# Shaping an antibody against a helical face of prephenate dehydrogenase

The surface this antibody covers is built from helices. It has a nonpolar patch of tyrosine, leucine, methionine and alanine, bordered by acidic side chains, lysines and a histidine. The target is a sequence from a Pseudomonadota prephenate dehydrogenase, and the binder is an antibody Fv.

Target: MHDSVIDRLNDTLKELYHQAIDADKKLAALRAKGQAKFSAVLREDSDFITHADHFMPYVAELAEELELLSSSSEAEYQALLTRMVHKIQLLATTLGQFMRLD

Starting design: VH: EVQLVQSGAEVKEPGSSVKVSCKASGGSLSDYAFSWVRQAPGQGLEWMGVIIPIRGTTNYAQKFQGRVTITADESTTTVYMELSSLRSDDTALYYCARQDYLGGIQFAFFVPFDPWGQGTLVTVSS VL: AIRMTQSPSSLSASVGDRVTITCRASQSIKNDLNWYQQKPGKAPKVLIYGAKYLQSGVPSRFSGSGSGTDFTLTISRLQPEDFATYYCQQTRKLPLSFGGGTKVEIK

Backbone model:
């Protein structure tokens, strides 16, 4: 019924999963040198419930929301999808910016 | 480091059942999905099914539907596979394998199997 | 179910050789393919996930390529510890399925 949208989101989350693995390795290396002391990688005013000091928990929140989206009523689908898309864009942007830092 | 430790080898009569255990050395099953994969002597790998313990959901390959039951016990951090109505062609090495579970059933399957248990040989003889 | 065809079924190679193993899916699986190595008497070990991403701790001589239906695992300079059987696995749709395996033997 919304299978093509769900499939595309799933593919996007797989890419974010890989990016989060690399980003979290970089974070761990920085922390071993005392160079990354922040308690959360995204701002408090994001739509994420998660507030974590590495990226993978944010990917996990989105993966859970994808399941909710796939079983949502028609009334709730569009609002949930819109929120997920904004959260995905924020996470992807933040991951990209972080990985470009030297 | 997490290890999956499986129960020992079993010799079974045709028509009987076997239940293989897979104990995870981590503190909880709730962050993971567990698959069972078998390998007949000299043959390749065959996926049997998966359990996602936090969801209480299972999915089985059609070939095994009705004969296989996968369960989990959080209190002992152990996953089980029971195969009933055993036949001689069920003789195989049975592996459990773990995947990170990230909160979505659709997402869980792309994550690779790591680690695997050591395997449990089940021999079905007349 | 998605059928995975792996070739060759076996090959002989010398240390230092470049080895190429192929895997073909019966329908598109985009990039949802993993590669595993299995040594005799041991459980499989993941090498590559998502067709091309190297699992942590796996030597860089292993690489994966391809998308859609045709995939390749390459070992750029074969080492003594690489003599094993290699399996591809599709992860696009349930039931999950493996290729038939490629045995790499010393010669």
């Amino acid at each position: 019924m919304h299978d093509s949208v769900i499939d595309r989101l799933n593919d996007t989350l797989k890419e974010l999963y890989h990016q989060a693995i690399d980003a979290d390795k970089k974070l761990a290396a920085l922390r071993a040198k005392g160079q990354a002391k922040f308690s959360a990688v995204l701002r408090e005013d994001s739509d994420f419930i998660t507030h974590a000091d590495h990226f993978m928990p944010y990917v996990a929140e989105l993966a859970e929301e994808l399941e909710l989206l796939s079983s949502s009523s028609e009334a709730e689908y569009q609002a949930l999808l819109t929120r997920m898309v904004h959260k995905i864009q924020l996470l992807a942007t933040t991951l990209g910016q972080f990985m470009r830092l030297d | 480091e997490v290890q999956l430790v499986q129960s020992g080898a079993e010799v079974k009569e045709p028509g009987s059942s076997v239940k293989v255990s897979c104990k995870a050395s981590g503190g909880s099953l709730s962050d993971y999905a567990f698959s069972w994969v078998r390998q007949a002597p000299g043959q390749g790998l065959e996926w049997m099914g998966v359990i996602i313990p936090i969801r209480g959901t299972t999915n089985y390959a059609q070939k095994f539907q009705g004969r296989v039951t996968i369960t989990a016990d959080e209190s002992t951090t152990t996953v089980y596979m029971e195969l009933s109505s055993l036949r001689s062609d069920d003789t195989a090495l049975y592996y459990c394998a773990r995947q990170d579970y990230l909160g979505g059933i659709q997402f869980a399957f792309f994550v690779p199997f790591d680690p695997w248990g050591q395997g449990t040989l089940v021999t079905v003889s007349s | 179910a998605i059928r995975m065809t792996q070739s060759p079924s076996s090959l002989s190679a010398s240390v230092g050789d470049r080895v190429t193993i192929t895997c073909r899916a019966s329908q598109s699986i985009k990039n949802d393919l993993n590669w595993y190595q299995q040594k005799p008497g041991k459980a499989p070990k993941v090498l590559i996930y998502g067709a091309k991403y190297l699992q942590s701790g796996v030597p860089s001589r292993f690489s994966g390529s391809g998308s859609g239906t045709d995939f390749t695992l390459t070992i750029s300079r074969l080492q003594p510890e690489d003599f094993a059987t290699y399996y591809c696995q599709q992860t696009r749709k349930l039931p999950l399925s493996f290729g038939g395996g490629t045995k790499v033997e010393i010669k």

Numbering runs sequentially along each chain. Structures and outcomes are computed rather than measured, with each change in binding reflecting how a structure predictor rates that variant's interface. Every candidate is built on the best design so far, called the working design, and compared with it.

## 1. What do heavy-chain G104S and light-chain S56L/R92A do together?

Heavy-chain G104, in CDR-H3, grazes target A63, E64 and E67. Light-chain S56, in CDR-L2, brushes target K25. Light-chain R92, in CDR-L3, forms salt bridges with target D7 and D11 but sits near the like-charged K14.

The candidate ranks higher and becomes the working design. Heavy-chain S104 packs against target A63, light-chain L56 lies on target I21 and K25, and light-chain A92 has no lasting contact. Light-chain K30 also loses its salt bridge to target D7. Added packing and less charge repulsion may outweigh the lost bridges, but no single mutation can take the credit.

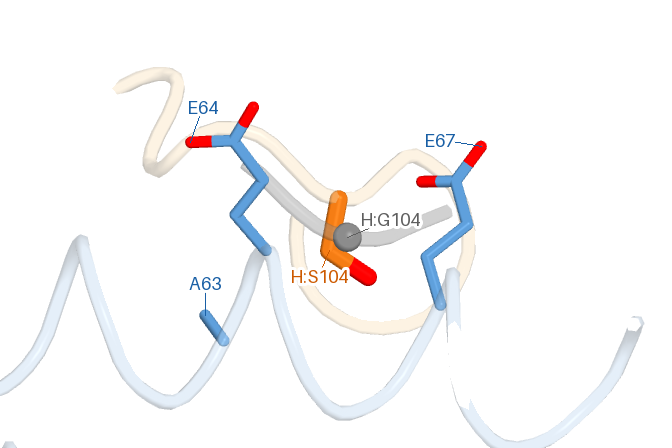
Heavy-chain G104S beside target A63, E64 and E67, with the old side chain gray, the new one orange and target residues blue. Each close-up shows one of several predicted models, with close polar atoms joined by dashes; the text goes by what most predictions agree on, which may be fewer bonds.

## 2. How does heavy-chain F107S fare?

This CDR-H3 phenylalanine rests against target L13, K14, Y17 and A63. With serine in its place, predicted affinity falls, so F107 stays. Serine makes no steady contact and is probably too small and polar to fill the space.

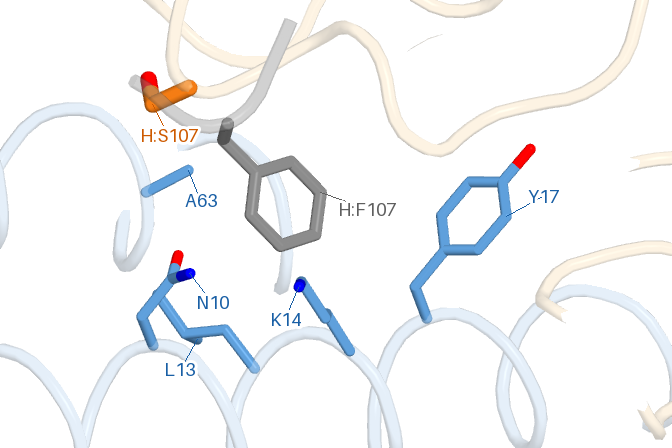
Heavy-chain F107S with target N10, L13, K14, Y17 and A63.

## 3. What happens with light-chain L54R?

Light-chain L54, in CDR-L2, only skims target H18. The ranking hardly moves, and the working design keeps leucine. Arginine is just as marginal a contact, which suggests that this side chain contributes little.

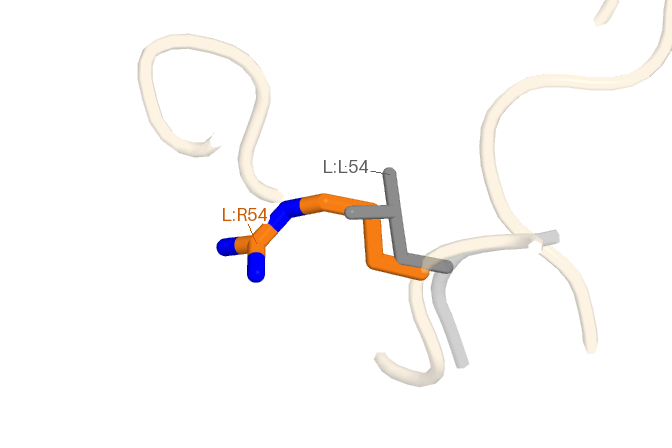
Light-chain L54R, with no target residue near enough to draw.

## 4. What does heavy-chain F110K change?

Heavy-chain F110, in CDR-H3, packs against target K14 and Y17. By the model, the lysine variant is far less likely to bind, and it is dropped. Lysine leaves target Y17 and only grazes N10 and K14. Losing the ring probably hurts, as may placing a positive charge near another lysine.

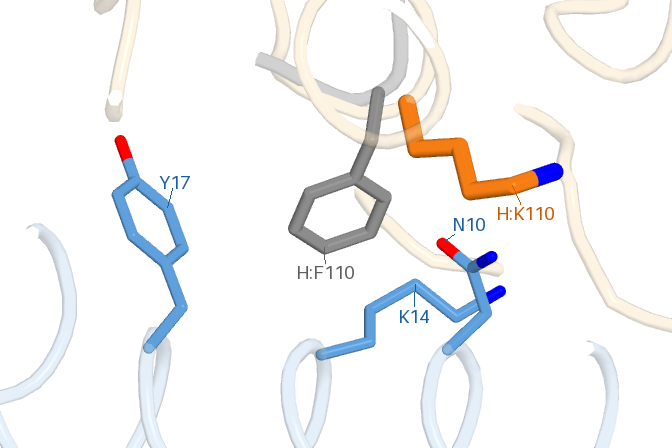
Heavy-chain F110K with target N10, K14 and Y17.

## 5. Where do heavy-chain S104H/F107L and light-chain Y49V lead?

Heavy-chain S104 touches target A63, while heavy-chain F107 spans target L13, K14, Y17 and A63. Light-chain Y49, a framework residue, leans on target Y17 and hydrogen-bonds to H18.

The combination ranks far worse and is set aside. The model cannot place the antibody with confidence, so there are no new contacts to read. Removing both aromatic rings is a plausible cause, though the larger histidine could also contribute.

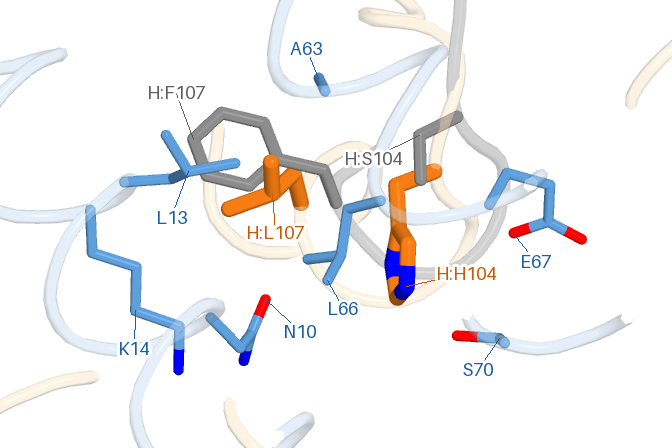
Heavy-chain F107L and S104H with target N10, L13, K14, A63, L66, E67 and S70.

## 6. What is the effect of heavy-chain I105T?

Heavy-chain I105, in CDR-H3, hydrogen-bonds to target E67 through its backbone. Predicted affinity holds about level, and isoleucine remains. Threonine keeps the backbone bond and adds packing and another hydrogen bond to target E67, but heavy-chain R55 loses its salt bridge to that glutamate. The gain and loss may cancel.

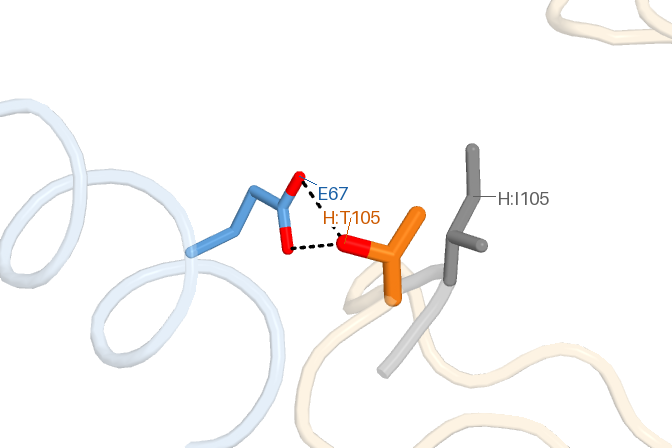
Heavy-chain I105T next to target E67.

## 7. How does light-chain Y53Q compare?

Light-chain Y53, in CDR-L2, lies against target E15 and H18 and hydrogen-bonds to E15. Glutamine comes out behind in the prediction and is not kept. It packs against target H18 and hydrogen-bonds to it, but lets go of E15. A flexible amide seems to cover this surface less well than a flat ring.

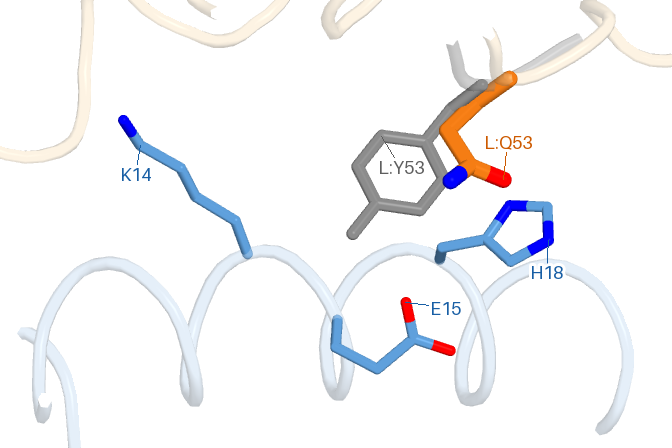
Light-chain Y53Q with target K14, E15 and H18.

## 8. What about light-chain Y53W?

The same tyrosine, with its contacts to target E15 and H18, now becomes tryptophan. Predicted affinity rises, and the mutation joins the working design. The hydrogen bond to target E15 disappears, but the larger ring covers K14 as well as E15 and H18. Breadth of packing appears to matter more here than that bond.

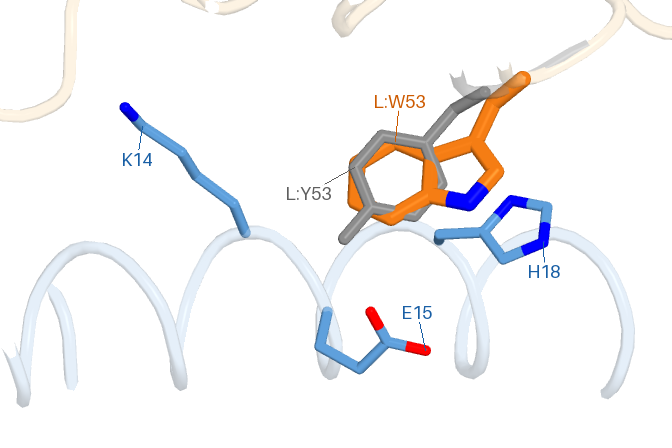
Light-chain Y53W with target K14, E15 and H18.

## 9. What follows from heavy-chain L102Q?

Heavy-chain L102, in CDR-H3, sits against target Y17 and A60. The candidate ranks much lower, leaving leucine in place. Glutamine still reaches target A60 but loses Y17, and its polar amide is probably a poor match for this nonpolar spot.

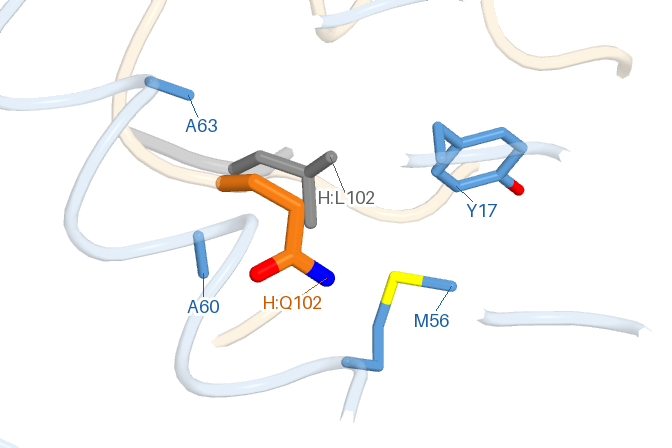
Heavy-chain L102Q with target Y17, M56, A60 and A63.

## 10. How does the model rate heavy-chain F110W?

Here the phenylalanine lying on target K14 and Y17 gives way to tryptophan. This candidate comes out ahead in the prediction and becomes the working design. Tryptophan keeps the same partners, and heavy-chain D100 gains a hydrogen bond to target Y17. The wider ring may cover the patch more fully and help settle the surrounding loop.

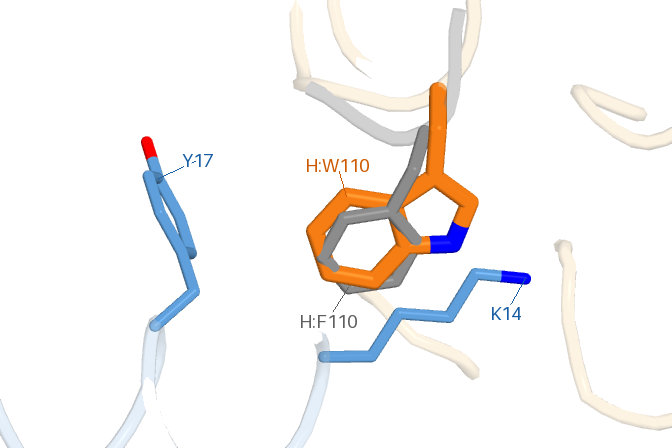
Heavy-chain F110W with target K14 and Y17.

## 11. What comes of heavy-chain R55N/D100W/F107V?

Heavy-chain R55, in CDR-H2, forms a salt bridge with target E67. Heavy-chain D100, in CDR-H3, hydrogen-bonds to target Y17, and heavy-chain F107 contacts target L13, K14, Y17 and A63.

Predicted affinity falls sharply, and none of the mutations is retained. No reliable binding arrangement emerges. The candidate alters a salt bridge, a hydrogen bond and a packing ring at once, so their costs cannot be separated.

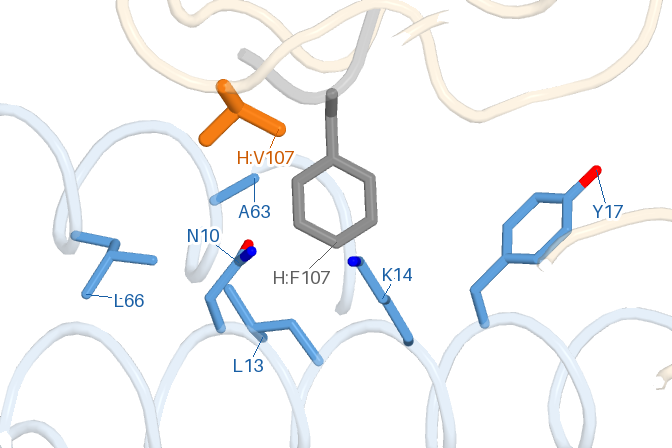
Heavy-chain F107V with target N10, L13, K14, Y17, A63 and L66.

## 12. How does heavy-chain R55Y/S104G/F107M turn out?

These mutations replace the arginine paired with target E67, the serine on target A63 and the phenylalanine against target L13, K14, Y17 and A63.

The result ranks far lower, and the working design stands. The antibody's placement is again uncertain. Flexible methionine may be a poor substitute for the ring, but the other mutations could share the blame.

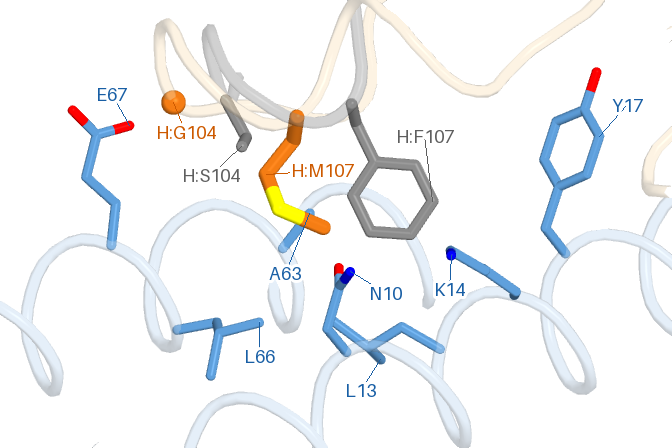
Heavy-chain F107M and S104G with target N10, L13, K14, Y17, A63, L66 and E67.

## 13. What does heavy-chain Q106N do?

Heavy-chain Q106 lies in CDR-H3 but has no consistent contact with the target. The prediction is essentially a tie, so glutamine stays. Asparagine has no steady partner either, which probably explains why shortening the side chain matters so little.

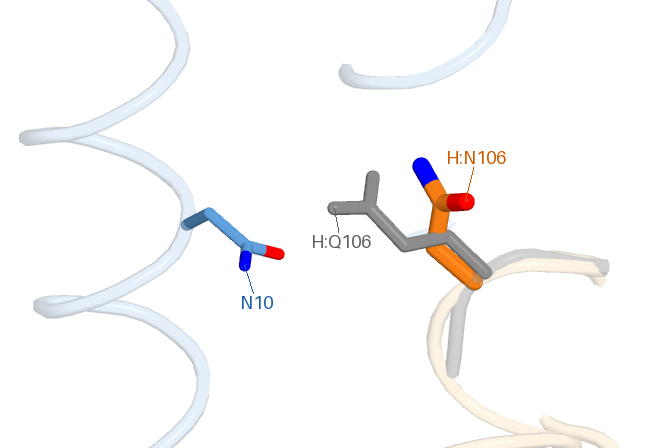
Heavy-chain Q106N near target N10.

## 14. Where does heavy-chain F107I land?

Isoleucine replaces the ring that touches target L13, K14, Y17 and A63. The model finds this candidate much less likely to bind, and it is discarded. Isoleucine holds target L13 and A63 but misses K14 and Y17. Heavy-chain W110 picks up target N10 and L13, while heavy-chain L102 loses target M56. Being hydrophobic is apparently not enough without phenylalanine's reach and flat shape.

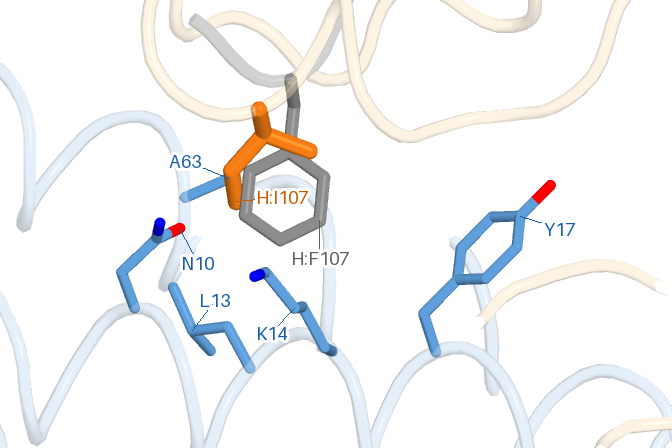
Heavy-chain F107I with target N10, L13, K14, Y17 and A63.

## 15. What happens with light-chain D32E/W53D/L56Y?

Light-chain D32, in CDR-L1, forms a salt bridge with target K14. Light-chain W53 covers target K14, E15 and H18, and light-chain L56 rests on target I21 and K25.

The candidate comes out far behind in the prediction and goes no further. The model settles on no trustworthy complex. Trading a broad ring for a negative charge beside target E15 is a likely problem, although that mutation is not tested alone.

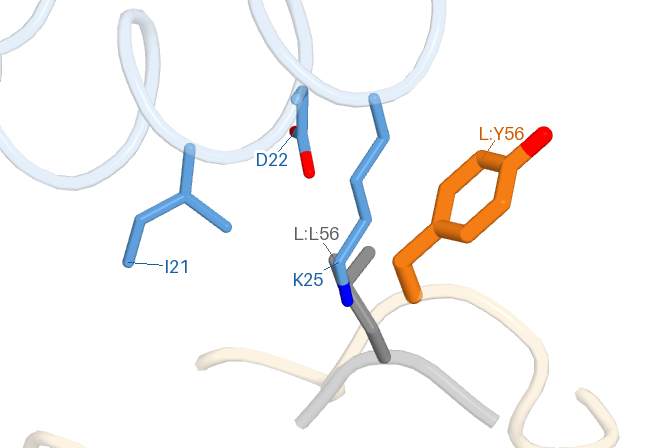
Light-chain L56Y with target I21, D22 and K25.

## 16. What is the effect of light-chain W53Q?

Glutamine now replaces the tryptophan lying across target K14, E15 and H18. Predicted affinity drops steeply, so tryptophan stays. No dependable structure is available to explain the drop, but it agrees with candidate 7 in suggesting that this position needs a ring.

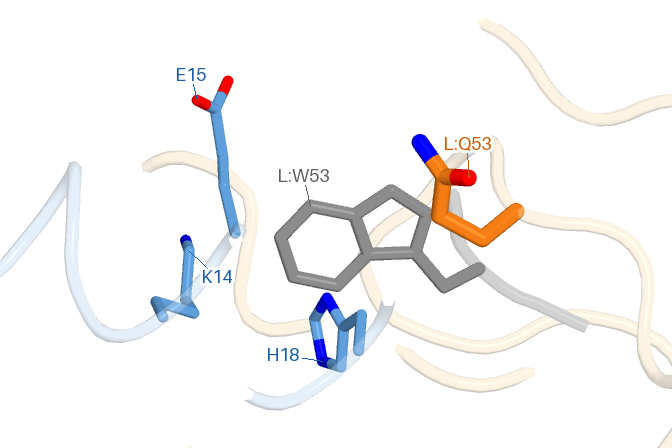
Light-chain W53Q with target K14, E15 and H18.

## 17. How does heavy-chain L102Y fare?

In the working design, heavy-chain L102 packs against target Y17, M56 and A60. Tyrosine ranks far worse and is not adopted. It keeps target M56 and A60 but, like glutamine, loses Y17. Heavy-chain D100 also loses its bond to target Y17, and heavy-chain F107 slips off target L13 and K14. Despite some new contacts elsewhere, the bulky ring seems to disturb the loop's fit.

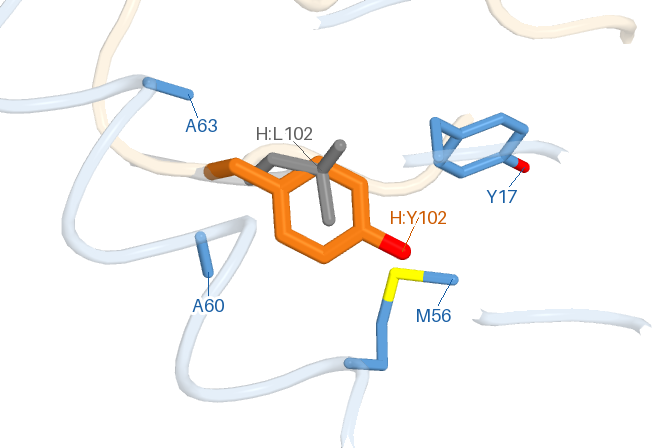
Heavy-chain L102Y with target Y17, M56, A60 and A63.

## What does this target want from a binder?

The best design is candidate 10, carrying heavy-chain G104S/F110W and light-chain Y53W/S56L/R92A. It ranks far better than the start, and its predicted interface is moderately confident.

Final design: VH: EVQLVQSGAEVKEPGSSVKVSCKASGGSLSDYAFSWVRQAPGQGLEWMGVIIPIRGTTNYAQKFQGRVTITADESTTTVYMELSSLRSDDTALYYCARQDYLGSIQFAFWVPFDPWGQGTLVTVSS VL: AIRMTQSPSSLSASVGDRVTITCRASQSIKNDLNWYQQKPGKAPKVLIYGAKWLQLGVPSRFSGSGSGTDFTLTISRLQPEDFATYYCQQTAKLPLSFGGGTKVEIK

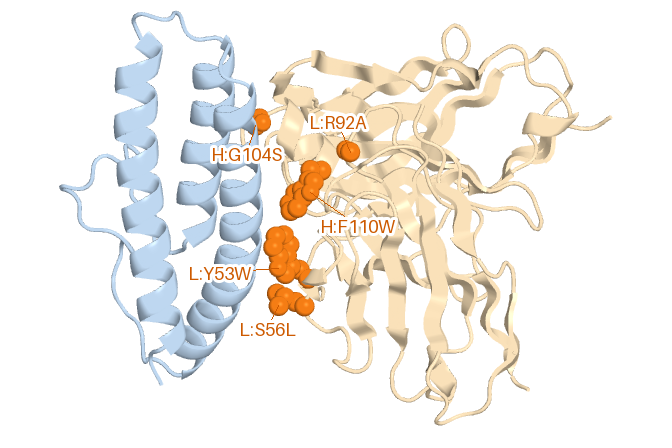
The final complex, with the target pale blue, the binder pale orange and side chains that differ from the start as orange spheres.

The predictions favor close packing around target K14, Y17 and H18. That means phenylalanine at heavy-chain 107, compact nonpolar leucine at heavy-chain 102, and broad rings at heavy-chain 110 and light-chain 53, where tryptophan does best among the residues tried.

Polar contacts surround this core. Heavy-chain R55 pairs with target E67, heavy-chain D100 with target Y17, light-chain K30 with target D11, light-chain D32 with target K14, and light-chain Y49 with target H18. None of these binder residues is mutated alone, so their individual worth is unknown. The same holds for the package of heavy-chain S104 and light-chain L56 and A92. Heavy-chain 105 and 106 and light-chain 54 tolerate the substitutions tried.

The predictions argue against replacing the core rings with polar or charged side chains, trading heavy-chain F107 for an aliphatic residue, or putting a polar or bulky residue at heavy-chain 102.